Q: The target is a cupin from Natronococcus, or possibly one domain of it: MTDPVVRSSDNVEYEPVDAADGLEKGVLIDESHGAPNFAIRRFTLAAGAEVPEHTNEVEHEQYVLEGTYVVGIGDEEFEVEAGDSLLIPAGTVHWYRNEGDEPGAFLCAVPNGDDEIELLE

The starting design is a 66-residue minibinder: QLSREEVEALRRAYRENLTPRQRLMTAAMRRYIELLRKRNRGESTPAEDAERRRLHRLTRDYFAEI

Predicted starting complex, target first:
């Protein structure tokens, strides 16, 4: 039985994401806090920042908290704003671009890793 | 309060200030995606499939932070 956890927003440490200058990541709740199934992360995307095209092995479910920015998912582009929800399917090429003058921010939930999808290639 | 010019200057600075490791991994991921697209169109060769798998292993953990 995992103990309940509540974390103050003031205790979340944000770190630069090396792969994407201007993107910072705060892990809100994950396995280190006892969560067995998925992690919730909060990202900030500085004005002018871009996240390059990439893939992840697991799906990402996102909720936009602040700002307006562009997300590329597969062959489509979406302008997103606070209150929008997104699904980025596992293995799908995606990128972000904040062309605005305000920071963006989003929550991102990911399942705990299942890396075996690509191992059967 | 940032002007369009100031935002464009920020975008340029982000692109120009990449470290060698960032440049290597971004290029590797870009090549991986190129090969992934070829595979998805049924146009990849066995050598390209092998390269794609190697690039995936090389880049997987680096981009998993996102």
């Amino acid at each position: 039985m995992t103990d309940p956890v509540v974390r103050s927003s003031d205790n979340v440490e944000y770190e630069p994401v090396d792969a994407a200058d201007g993107l910072e990541k705060g892990v809100l709740i994950d396995e280190s806090h006892g969560a067995p199934n998925f992690a919730i992360r909060r990202f900030t995307l500085a004005a002018g920042a871009e996240v390059p095209e990439h893939t992840n092995e697991v799906e990402h479910e996102q909720y936009v908290l602040e700002g307006t920015y562009v997300v590329g998912i597969g062959d489509e582009e979406f302008e997103v704003e606070a209150g929008d929800s997104l699904l980025i399917p596992a293995g799908t090429v995606h990128w972000y671009r904040n062309e605005g003058d305000e920071p963006g921010a989003f929550l991102c939930a990911v399942p705990n890793g299942d890396d075996e999808i690509e191992l059967l290639e | 309060q940032l002007s369009r010019e100031e935002v464009e200057a920020l975008r340029r600075a982000y692109r120009e200030n990449l470290t060698p490791r960032q440049r290597l991994m971004t290029a590797a991921m870009r090549r991986y995606i190129e090969l992934l697209r070829k595979r998805n169109r049924g146009e990849s060769t066995p050598a390209e499939d092998a390269e794609r798998r190697r690039l995936h292993r090389l880049t997987r953990d680096y981009f998993a932070e996102i």

How does it sit on the target?

A: All structures and binding outcomes here are computed predictions, not measurements. The binder has three helices. In helix 1, R11 and R15 form salt bridges with target E50. Helix 2 runs from target D18 to target E53 and H54. Helix 3 and the tail place Y62, F63 and I66 against a patch including target A19, L23 and H54. Residues belong to the binder unless marked as the target's.

Q: With that as the baseline, what does the trial Y14→R/Q22→K do?

A: It is predicted to be neutral, so the baseline stays. Y14 lies against target D21, G22, G48 and A49, whereas arginine finds no steady partner. In helix 2, K22 keeps glutamine's hydrogen bond to the target D18 backbone and forms a salt bridge with target D21, possibly offsetting that loss.

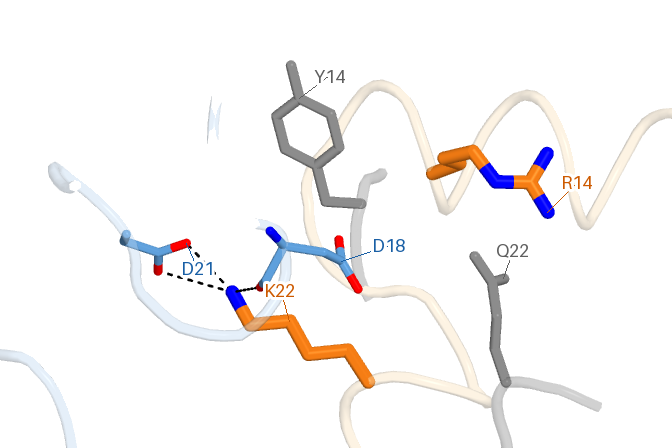
Y14→R/Q22→K near target D18 and D21, with the old binder laid onto the new pose, old side chains gray, new ones orange and target residues blue. These views use one predicted model apiece and draw its polar contacts as dashes; only those that persist from model to model count as bonds in the text.

Q: What about T26→Y/E65→Q?

A: This is a better predicted binder and becomes the baseline. In helix 2, T26 only grazes target P52, while the longer tyrosine rests against target A19 and P52 and hydrogen-bonds to the former's backbone. In helix 3, Q65 gives up a salt bridge with target K25 but gains contact with target V17 and a hydrogen bond to the target D18 backbone. Either replacement could be responsible.

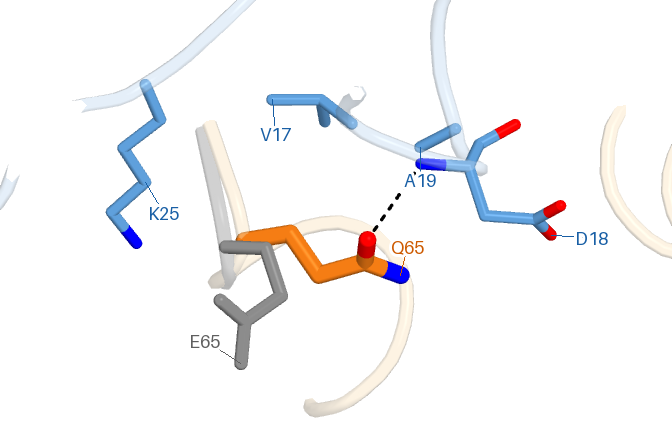
E65→Q with target V17, D18, A19 and K25.

Q: How does R21→M/Y62→H fare?

A: It is predicted to be deleterious and is dropped. R21, in helix 2, only brushes target D18, and methionine has no lasting contact. H62 still lies against target D18 and A19 but lacks both of tyrosine's hydrogen bonds to that aspartate, perhaps because it is too short.

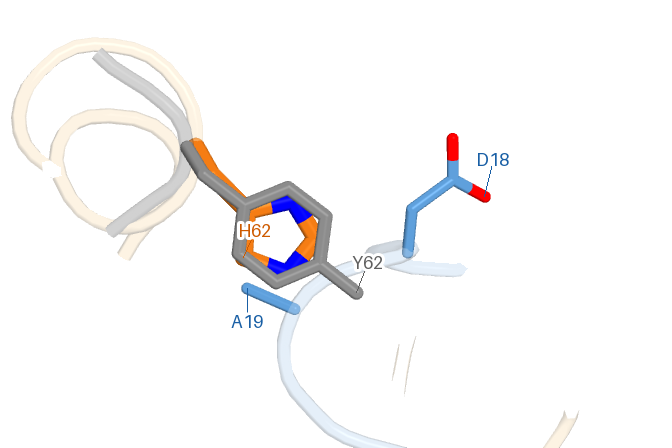
Y62→H beside target D18 and A19.

Q: And R60→Y/A64→Q, both in helix 3?

A: The pair is about level by the score, leaving the baseline unchanged. Y60 trades arginine's salt bridge with target E57 for contact with target L119, plausibly an even exchange. Position 64 skims target N56 with either side chain.

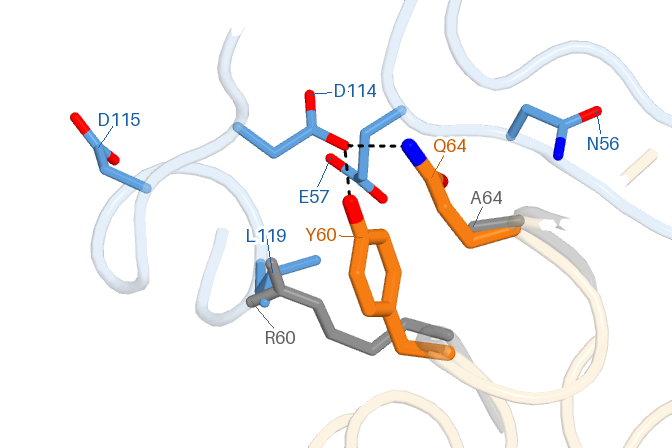
R60→Y/A64→Q among target N56, E57, D114, D115 and L119.

Q: What comes of Q22→R/Y32→F in helix 2?

A: These replacements are predicted to stabilize the complex, and both join the baseline. R22 keeps the hydrogen bond to the target D18 backbone and exchanges one with target D21 for a salt bridge with target D18. Y32 hardly reaches target T55 and L120, but phenylalanine settles against both, suggesting that the spot suits a ring without a polar hydroxyl. The two contributions cannot be separated.

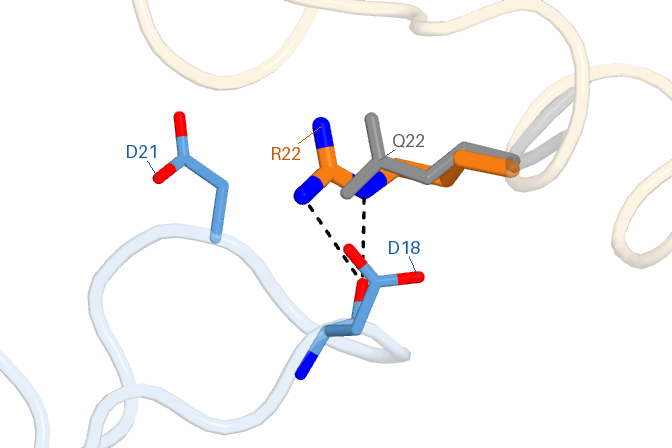
Q22→R with target D18 and D21.

Q: What happens with R15→Y/Q65→M?

A: The variant is expected to be a weaker binder and is set aside. Tyrosine loses R15's salt bridge with target E50. Methionine still touches target V17, but it has no amide to hydrogen-bond with the target D18 backbone. Both polar losses may matter.

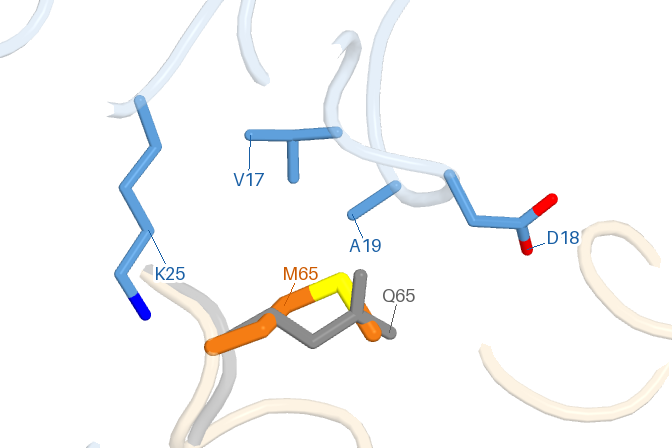
Q65→M near target V17, D18, A19 and K25.

Q: And the trial R21→E/M29→E?

A: It is predicted to be strongly deleterious, so the baseline holds. No reliable pose emerges, leaving the new contacts unknown. Beforehand, M29 in helix 2 rests on target H54, and R21 is near target D18. Two added carboxylates may be repelled by this acidic surface.

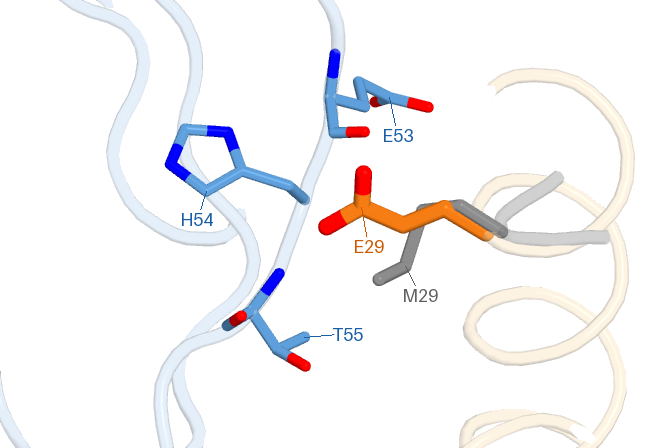
M29→E near target E53, H54 and T55, with the variant laid onto the earlier design's pose.

Q: How does F32→Y/R39→A compare?

A: It is far inferior by the score and is not kept. Tyrosine retains contact with target T55 but loses target L120. Alanine removes the hydrogen bonds that R39 makes from helix 2 to the backbone of target L119 and E121. Both replacements appear to loosen the hold on the target's C-terminal end.

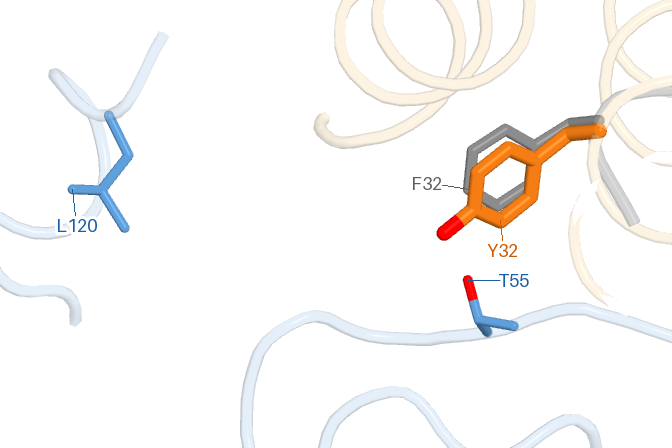
F32→Y beside target T55 and L120.

Q: What does Y26→T/Q65→E do?

A: Restoring these starting residues gives a much poorer predicted binder, so Y26 and Q65 stay. Threonine loses tyrosine's contacts with target A19 and P52. Glutamate regains the salt bridge with target K25 but loses target V17 and the hydrogen bond to the target D18 backbone. That salt bridge seems not to cover the combined losses.

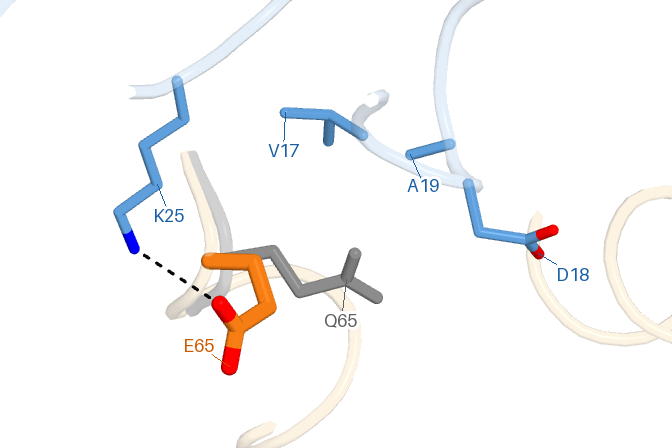
Q65→E with target V17, D18, A19 and K25.

Q: What about R21→E/R37→T?

A: This pair is predicted to destabilize the complex greatly and is discarded. R37, in helix 2, forms a salt bridge with target E53 that short, uncharged threonine cannot make. E21 has no steady partner, and target D18 loses its salt bridge with R22 and a hydrogen bond with Y62, possibly disturbed by the new negative charge.

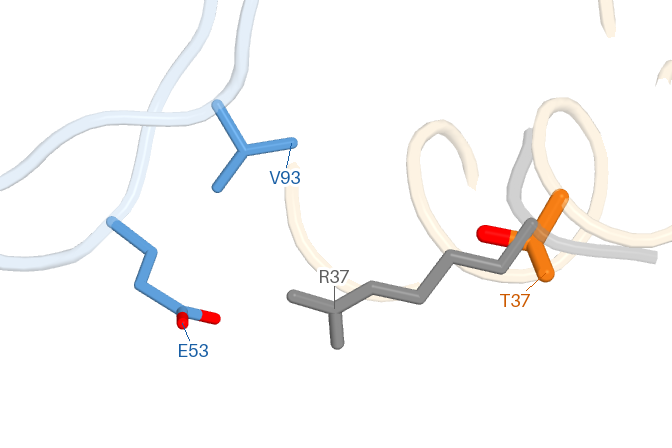
R37→T near target E53 and V93.

Q: And R11→M/F63→I?

A: A much weaker binder is expected, and the baseline stands. Methionine avoids R11's closeness to the like-charged target R97 but forfeits salt bridges with target E50 and E99. I63 keeps phenylalanine's contact with target H54 while losing target A19 and a backbone hydrogen bond to target N56. Lost charge pairing and poorer fit may both contribute.

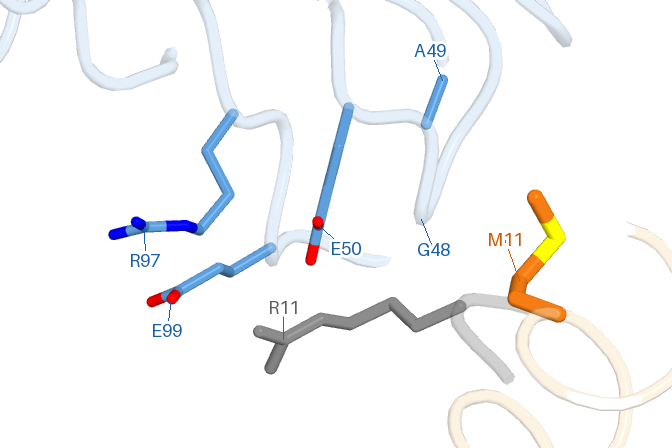
R11→M among target G48, A49, E50, R97 and E99.

Q: Where does I33→S/R39→Y land?

A: It is far inferior by the score, so neither replacement carries forward. I33, in helix 2, nestles against target E53 and V93, a space that small, polar serine probably cannot fill. Y39 touches target L120 but lacks arginine's hydrogen bonds to the neighboring target backbone.

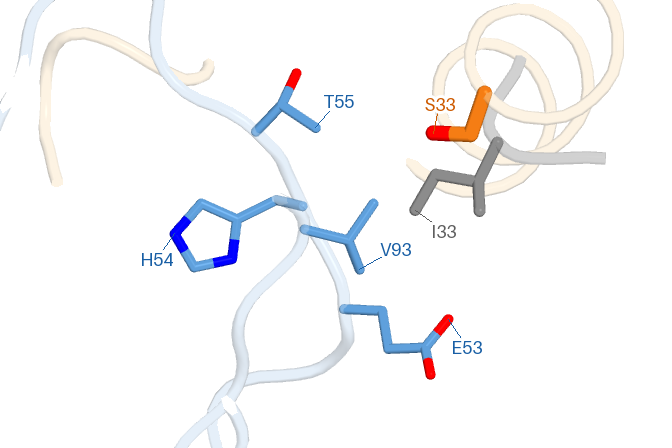
I33→S with target E53, H54, T55 and V93.

Q: What is the effect of L10→R/A64→E?

A: The result is a poorer predicted binder, and the baseline remains. L10, in helix 1, sits against target A47, which arginine only grazes. E64 brings a negative charge close to target E57, where repulsion is a likely cost.

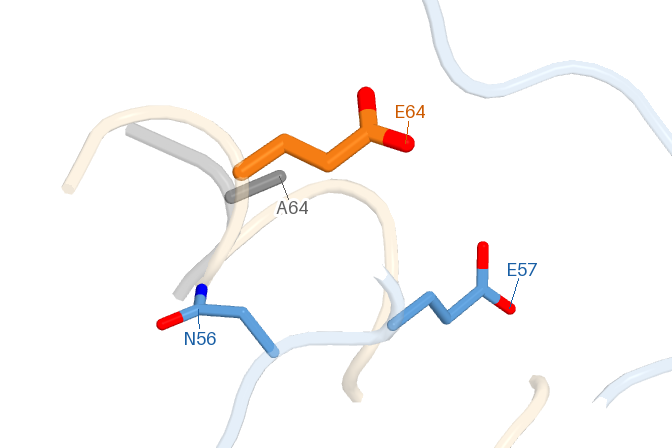
A64→E beside target N56 and E57.

Q: How about R21→M/L36→I?

A: It is predicted to be highly deleterious and is dropped. M21 again loses a marginal contact with target D18. In helix 2, L36 reaches target L120, whereas isoleucine, branching nearer the backbone, merely brushes target T55. Shape may matter here, though these small local changes do not fully explain so large an effect.

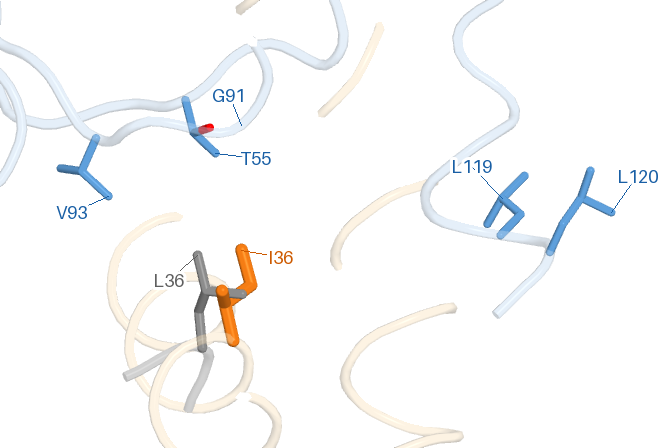
L36→I among target T55, G91, V93, L119 and L120.

Q: And V7→I/F32→I?

A: This variant is expected to be a far weaker binder and is not adopted. V7, in helix 1, touches target G100 and D101, yet the larger isoleucine holds neither. I32 loses target L120 and scarcely meets target T55, suggesting that it lacks the reach of the ring.

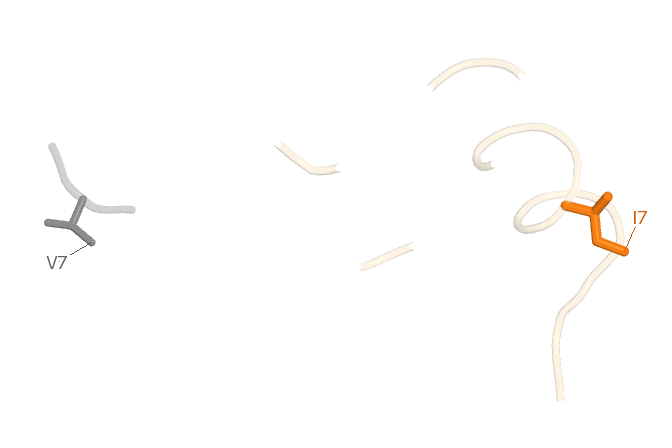
V7→I, with the old binder laid onto the new pose and no target residue close enough to draw.

Q: What does the trial Y14→H/F32→L give?

A: It is predicted to destabilize the complex, so the baseline is retained. Histidine loses all of Y14's steady contacts, and leucine, like isoleucine, fails to reproduce F32's fit against target T55 and L120. Losing Y14 is tolerated alongside Q22→K, which points toward position 32 without proving it responsible.

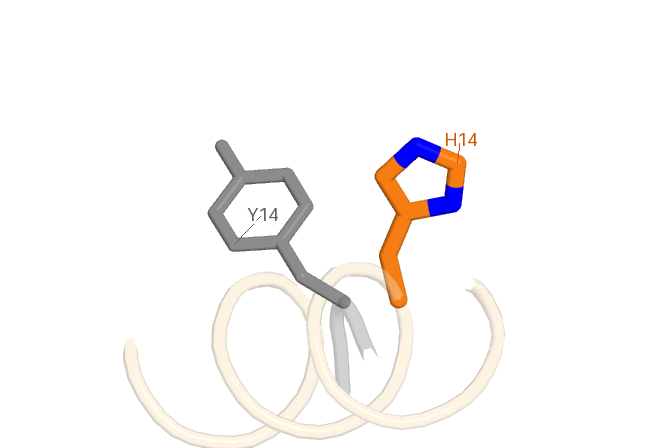
Y14→H, with the old binder laid onto the new pose and no target residue near enough to show.

Q: Which design is best overall?

A: The one carrying Q22→R/T26→Y/Y32→F/E65→Q is a far better predicted binder than the start, with a confidently modelled interface. Its sequence is: QLSREEVEALRRAYRENLTPRRRLMYAAMRRFIELLRKRNRGESTPAEDAERRRLHRLTRDYFAQI

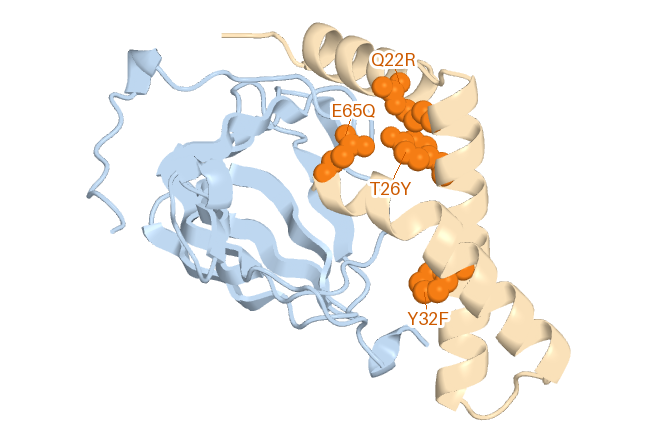
The whole final complex, with the target pale blue, the binder pale orange and side chains that differ from the start as orange spheres.

Q: What does this target want from a binder?

A: The predictions favor arginines facing its acidic residues: R11 and R15 at target E50, R22 at target D18, and R37 at target E53. They also favor hydrogen-bond donors that reach its backbone, with Y26, Y62 and Q65 at target D18 and A19, and R39 at the target's C-terminal end. Nonpolar contacts appear to depend on shape: F32 and L36 suit target L120, I33 suits target V93, and F63 spans target A19 and H54.

The predictions disfavor glutamate at positions 21, 29 and 64, swapping F32 for an aliphatic side chain, and shortening I33, R37 or R39. Because the replacements come in pairs, each single-position preference remains an inference.